Interviewer: The target is a DUF1918 domain-containing protein from Actinomycetes, with this sequence: MNAHRGDEILLQPPGAGHPVRDGEVIGVDDPDGFPPYLVRWSDGRTTLLYPGPDAQVKHLHGCGSPPDPTQD

The starting antibody Fv, numbered sequentially along each chain, is: VH: QVQLQQPGAELVKPGASVRLSCKASGYTFTRHAIYWVRQRPGQGLQSIGGINPRNGKTNFNERFKTKATLTVDKSSSIAYLQLNSLTSEDSAVYYCTRLLAIEKLKLLDYWGQGTLVTVSA VL: DIQMTQTTSSLSASLGDRVTISCRASQDVSNELNWYQQKPDGTVKLLIYYANNLHSGVSSRFSGSGSGTDYSLTIKNLEQEDIATYFCQQGKNLPYTFGGGTKLEIK

Structure prediction before any mutation:
Amino acid sequence: MNAHRGDEILLQPPGAGHPVRDGEVIGVDDPDGFPPYLVRWSDGRTTLLYPGPDAQVKHLHGCGSPPDPTQD
Amino acid sequence: QVQLQQPGAELVKPGASVRLSCKASGYTFTRHAIYWVRQRPGQGLQSIGGINPRNGKTNFNERFKTKATLTVDKSSSIAYLQLNSLTSEDSAVYYCTRLLAIEKLKLLDYWGQGTLVTVSA
Amino acid sequence: DIQMTQTTSSLSASLGDRVTISCRASQDVSNELNWYQQKPDGTVKLLIYYANNLHSGVSSRFSGSGSGTDYSLTIKNLEQEDIATYFCQQGKNLPYTFGGGTKLEIK
């Protein structure tokens, strides 16, 4: 799995009926985009994500605003 | 699974040098910095410095700049801390740990078990 | 260097208690403050990062709070496995520095 600033993370547990959690990658230490990621979630929280098998990356192509490197 | 493996103990004589190893596994070694921390008996944790395994660049706590040397062997995924001119004041547990630096986060997310260095005549 | 002070070096509590461990920085660290647990065998684990975020896999009985120069770690419903020494660490300026530690004991 790799992701960069601006990519979307989706968490979908394998159990039916669990809510999907989604967020934007706002930072990554690895220049090649390997985890962990600093993720700003849609509920407003920002946390480190060490992704498990239920994490998916959506690479944004011309859709999101560029991340601001001076903001969380 | 990220692991940092350190030898359990080293016994050394005053005036000698020792080179402590830290073998990284479970991640690509060059992707994250290695940081070193000392703990004297009954004392708190004291930073020594860090090394970027990708380019070999280091930073040091000023108190250790002449005592310690940091190196890496990329091919074997081993970080080294060399301590010179040992005295009894250098007897301590020496930890290696992985530094994660993302935006304003500067944290140590995986730790070795530490190497007990005993300096004794 | 930023000095980190944990004025309480040892704390005794009973199982099931709520305990709070304090940490003070010599200057503003802007929430760039982390907490670590050191077990009696020397094993060290990250608990809390950026003042108040729970690290992956850490019990929700742990929480962090504070801002500026004053920070706290709270442990609820104290369990036997919580016997350890707890350290704060600032990540704002190199060299990163630690508090002196607070040893938690069960009475």

Designer: All structures and binding changes here are computational predictions, not experimental observations.

Interviewer: What does heavy His32Tyr do?

Designer: Predicted binding is weaker. The histidine lies against target Asp29 and hydrogen-bonds to it. The longer tyrosine may not suit that geometry, though this variant's placement is too uncertain to tell.

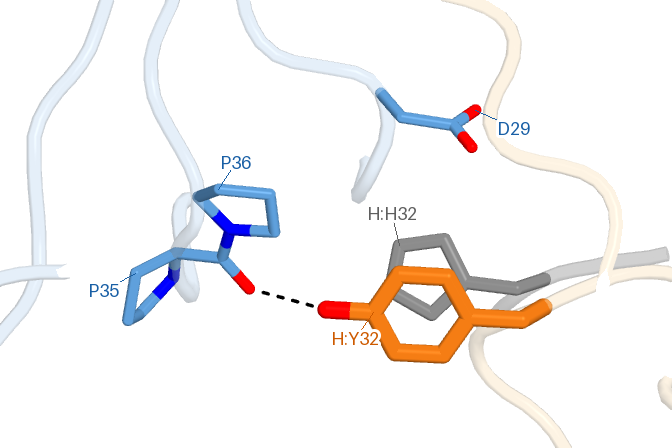
Heavy His32Tyr near target Asp29, Pro35 and Pro36, with the old side chain gray, the new one orange and target residues blue. These views use one predicted model apiece and draw its polar contacts as dashes; the text goes by what most predictions agree on, which may be fewer bonds.

Interviewer: And light His55Val?

Designer: Predicted affinity falls. The histidine rests against target Tyr50. The new contacts are unclear, but a short, branched valine probably covers that ring less well.

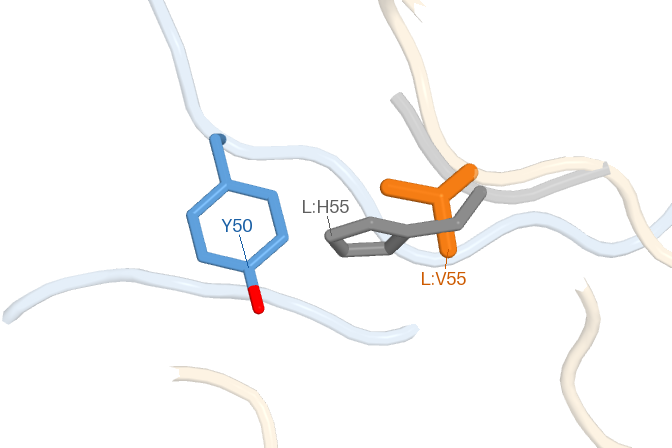
Light His55Val beside target Tyr50.

Interviewer: How does heavy Arg31Leu fare?

Designer: Predicted affinity decreases. The arginine touches target Asp30 and Phe34 and forms a salt bridge with Asp30. No reliable complex emerges, but leucine has no polar group to offer an aspartate, which is a likely cost.

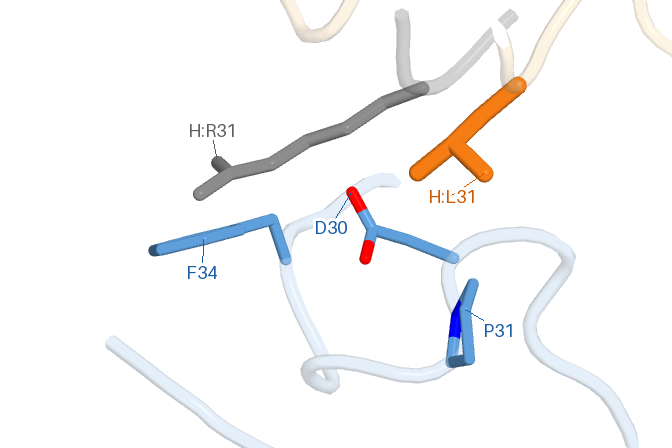
Heavy Arg31Leu near target Asp30, Pro31 and Phe34.

Interviewer: What about heavy Ile102Val with heavy Leu107Phe?

Designer: Predicted binding is much weaker. Ile102 nestles against target Gly27, Val28, Asp29 and Leu38, while Leu107 only grazes target Leu48. Trimming the isoleucine could leave a gap, or phenylalanine could crowd the binding loop. The modelled complex is uncertain, and neither replacement is isolated.

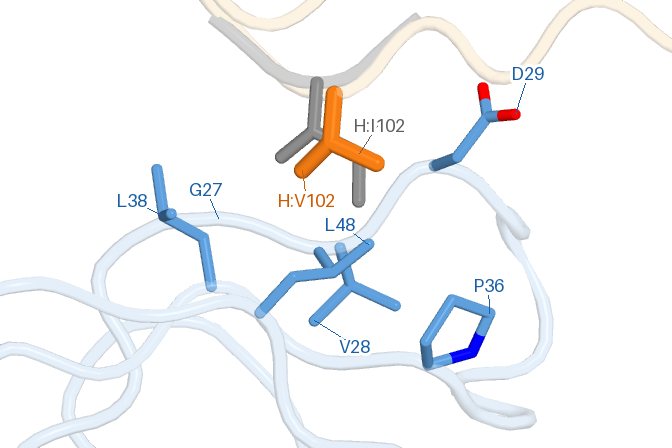
Heavy Ile102Val among target Gly27, Val28, Asp29, Pro36, Leu38 and Leu48.

Interviewer: What happens with heavy Leu105Tyr?

Designer: Predicted affinity falls. The leucine meets target Leu38 and Leu48, a hydrophobic strand surface. Tyrosine may be too bulky or polar there, although its position is unresolved.

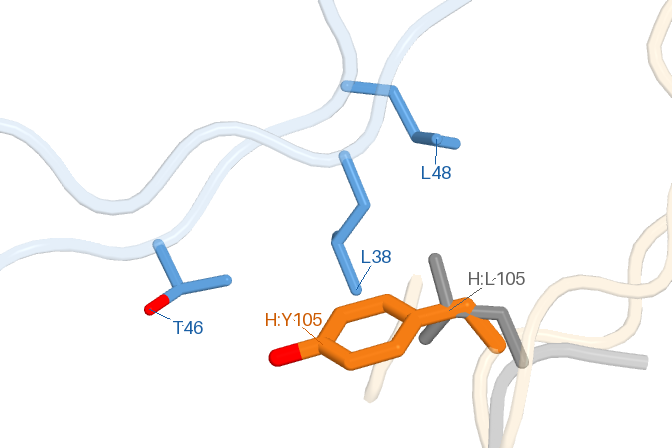
Heavy Leu105Tyr near target Leu38, Thr46 and Leu48.

Interviewer: And heavy Arg98Leu together with light Tyr49Met?

Designer: Predicted affinity decreases sharply. Heavy Arg98 just brushes target Pro36 and Tyr50. Light Tyr49, a framework residue, leans on target Leu48 and hydrogen-bonds to its backbone, which methionine's side chain cannot reproduce. That may matter, but without a dependable structure or separate variants, either replacement could be responsible.

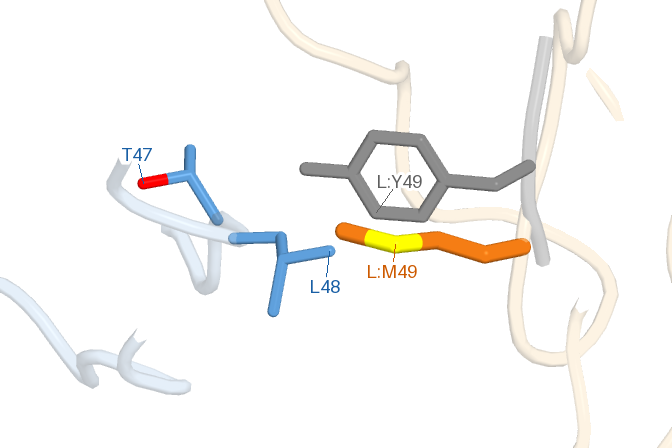
Light Tyr49Met beside target Thr47 and Leu48.

Interviewer: How about heavy His32Phe with light Asn53Lys?

Designer: Predicted binding is weaker. Phenylalanine keeps a ring but cannot make histidine's hydrogen bond to target Asp29. Light Asn53 only skims target Thr46 and Thr47. The missing bond is a plausible cause, though the new arrangement is uncertain and lysine may contribute.

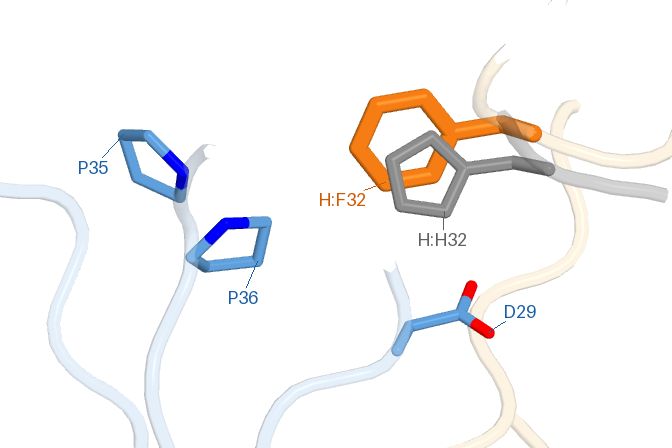
Heavy His32Phe near target Asp29, Pro35 and Pro36.

Interviewer: What if heavy Arg31Leu comes with heavy Asp109Trp?

Designer: Predicted affinity falls steeply. The pair removes the arginine that pairs with target Asp30 and the aspartate that hydrogen-bonds to target Tyr50. The new contacts cannot be trusted, but the drop exceeds that of Arg31Leu alone, suggesting that tryptophan adds its own penalty.

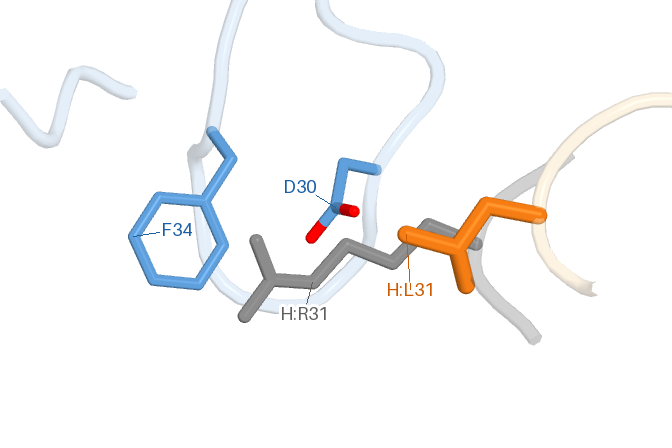
Heavy Arg31Leu beside target Asp30 and Phe34.

Interviewer: What comes of heavy Arg31His with heavy Arg54Lys?

Designer: Predicted binding is much stronger, and this variant becomes the template. Heavy His31 trades the salt bridge and the target Phe34 contact for a hydrogen bond to target Asp30, fitting against target Asp30, Pro31 and Asp32. Heavy Arg54 only grazed target Pro31, and lysine makes no lasting contact. Heavy His32 also gains contact with target Asp30, while heavy Leu105 loses target Leu38. A compact polar ring seems to suit this acidic loop, but the two replacements share the credit.

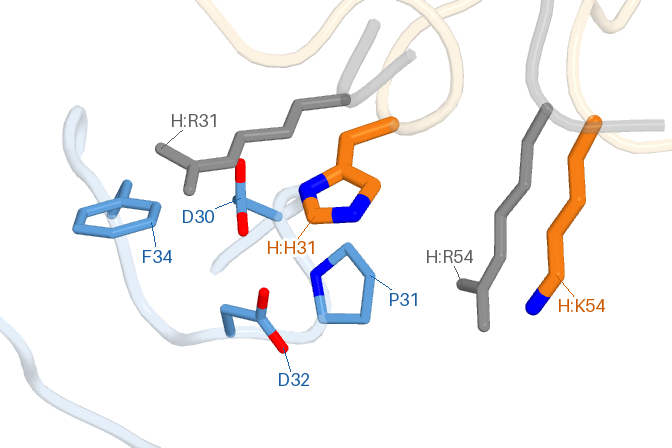
Heavy Arg31His and Arg54Lys with target Asp30, Pro31, Asp32 and Phe34.

Interviewer: On that template, what do heavy Ala101Arg and light Asn53Tyr do?

Designer: Predicted affinity decreases. Heavy residue 101 keeps its hydrogen bond to target Asp29, which uses the binder's backbone and so needs no arginine. Light Tyr53 settles against target Thr46, and heavy Leu105 shifts from target Leu48 to Leu38. These contacts do not clearly explain the decline.

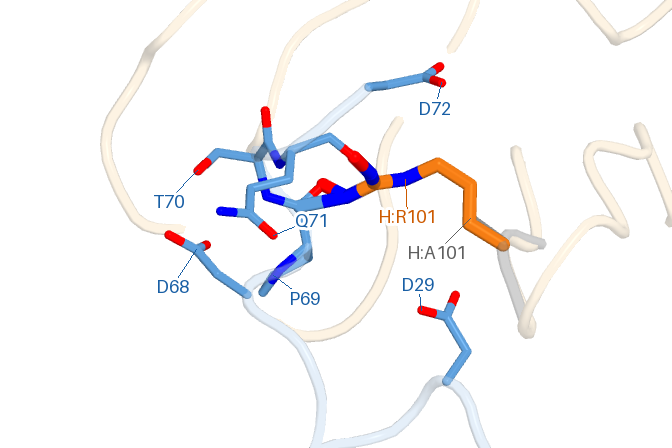
Heavy Ala101Arg with target Asp29 and Asp68 through Asp72, the old binder overlaid on the new pose.

Interviewer: And heavy Leu100Tyr?

Designer: Predicted binding is far weaker. The leucine sits among target Asp29, Pro36 and Leu48, spanning loop and strand. Tyrosine is probably too large for that space, though the model cannot place this variant reliably.

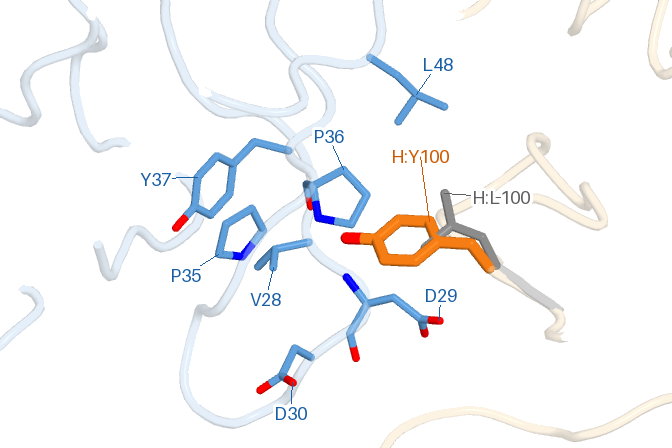
Heavy Leu100Tyr overlaid on the earlier design's pose, among target Val28, Asp29, Asp30, Pro35, Pro36, Tyr37 and Leu48.

Interviewer: What about heavy Leu100Val with light Ser56Glu?

Designer: Predicted affinity falls a long way. Valine reaches only target Pro36, losing Asp29 and Leu48, while light residue 56 touches target Tyr50 before and after. Heavy Leu105 and Leu107 gain contacts with target Leu38 and Leu48, respectively, but heavy His32, Glu103 and Tyr110 lose theirs with target Asp30, Leu38 and Tyr50. Heavy position 100 seems to need leucine's size and shape, although the glutamate may also hurt.

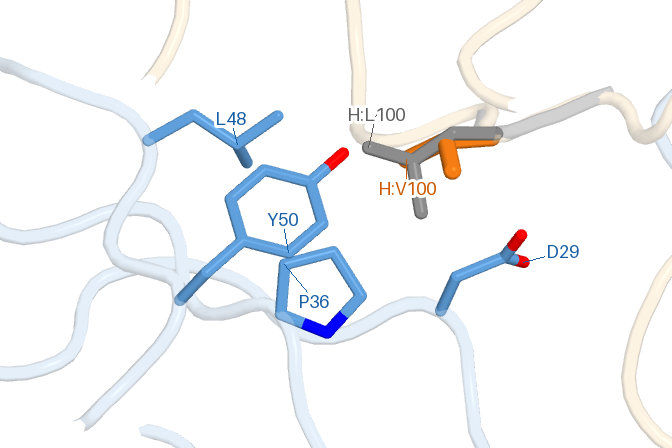
Heavy Leu100Val with target Asp29, Pro36, Leu48 and Tyr50, the old binder overlaid on the new pose.

Interviewer: How does heavy His32Tyr fare on the current template?

Designer: Predicted binding is again weaker. Tyrosine still lies against target Asp29 and Asp30, but its hydrogen bond goes to the backbone of target Pro35 instead of Asp29. Contact with target Leu38 also passes from heavy Glu103 to Leu105. The new bond apparently does not make up for the old one.

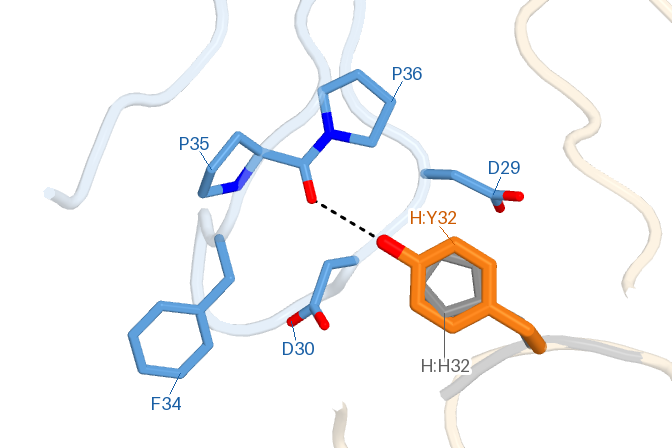
Heavy His32Tyr near target Asp29, Asp30, Phe34, Pro35 and Pro36.

Interviewer: And heavy His32Asn with light Ser56Glu?

Designer: Predicted affinity decreases greatly. Asparagine keeps the hydrogen bond to target Asp29 but loses the ring's close fit against target Asp29 and Asp30. Light Glu56 still touches target Tyr50. Histidine may be valuable for supplying both bond and fit, but the glutamate, which adds negative charge facing an acidic target, is never tested alone.

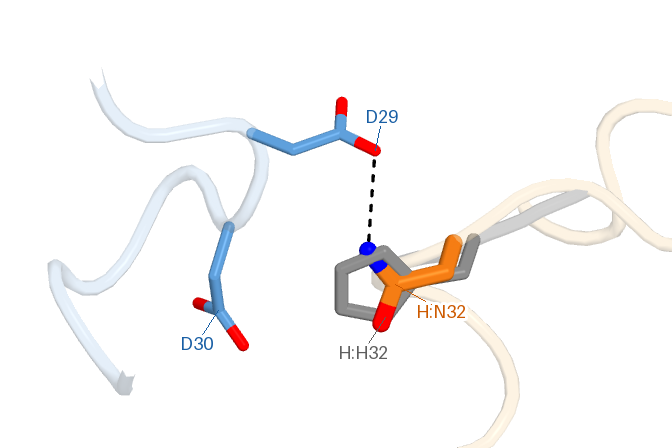
Heavy His32Asn beside target Asp29 and Asp30.

Interviewer: What does heavy Leu108Phe do?

Designer: Predicted affinity rises, making this the new template. Neither side chain holds a lasting contact with the target, and heavy His32 loses its contact with target Asp30, so the contacts do not explain the gain. Phenylalanine might support the heavy CDR3 loop from within the antibody.

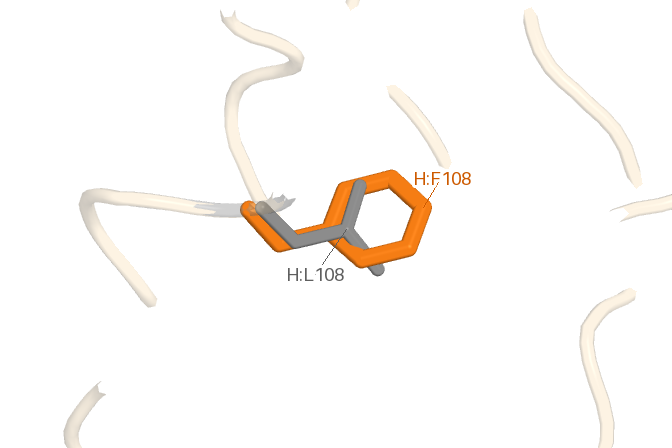
Heavy Leu108Phe, with no target residue close enough to be drawn.

Interviewer: What about heavy His31Leu with light His55Asp?

Designer: Predicted binding is much weaker. Leucine cannot keep the hydrogen bond to target Asp30, and aspartate replaces the ring beside target Tyr50 with a small charged group. The resulting structure is doubtful and the effects are inseparable, but both positions also fared poorly with earlier single replacements to aliphatic residues.

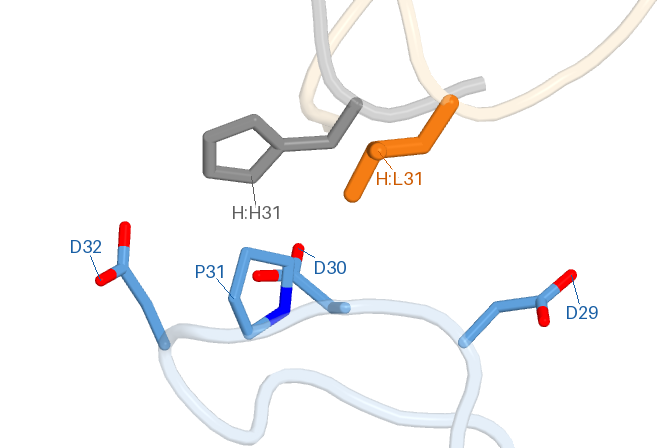
Heavy His31Leu near target Asp29, Asp30, Pro31 and Asp32.

Interviewer: Which design is best overall?

Designer: The one carrying heavy Arg31His, Arg54Lys and Leu108Phe. Its predicted binding is much stronger than the starting antibody's, and its interface is modelled with confidence. Its sequence is: VH: QVQLQQPGAELVKPGASVRLSCKASGYTFTHHAIYWVRQRPGQGLQSIGGINPKNGKTNFNERFKTKATLTVDKSSSIAYLQLNSLTSEDSAVYYCTRLLAIEKLKLFDYWGQGTLVTVSA VL: DIQMTQTTSSLSASLGDRVTISCRASQDVSNELNWYQQKPDGTVKLLIYYANNLHSGVSSRFSGSGSGTDYSLTIKNLEQEDIATYFCQQGKNLPYTFGGGTKLEIK

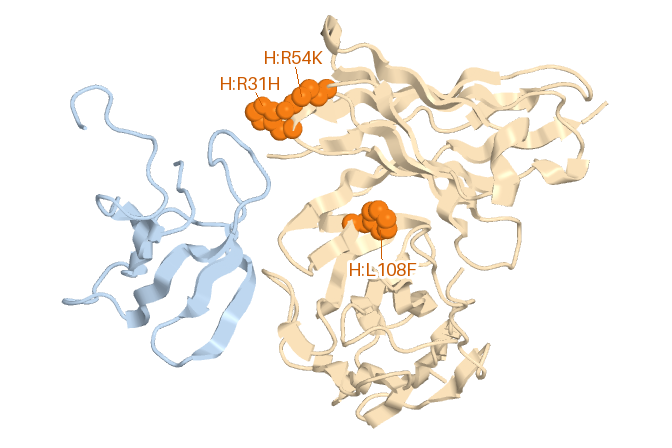
The final complex, with the target pale blue, the binder pale orange and side chains that differ from the start as orange spheres.

Interviewer: So what does this target want from a binder?

Designer: At the target's acidic loop, the predictions favor compact rings that can hydrogen-bond: heavy His31 for Asp30 and heavy His32 for Asp29, helped by the backbone of heavy Ala101. Across target Pro36, Leu38 and Leu48, they favor closely fitting aliphatic side chains at heavy Leu100, Ile102 and Leu105, with light Tyr49 bonding to the target Leu48 backbone. Target Tyr50 takes a hydrogen bond from heavy Asp109 and is flanked by heavy Tyr110 and light His55 and Ser56. Away from the contacts, phenylalanine is preferred to leucine at heavy 108.

The predictions argue against leucine at heavy 31, tyrosine at heavy 32, 100 or 105, and valine at light 55. Shortening heavy Leu100 or Ile102, replacing light Tyr49 and putting glutamate at light 56 also look risky, although that evidence comes only from paired replacements.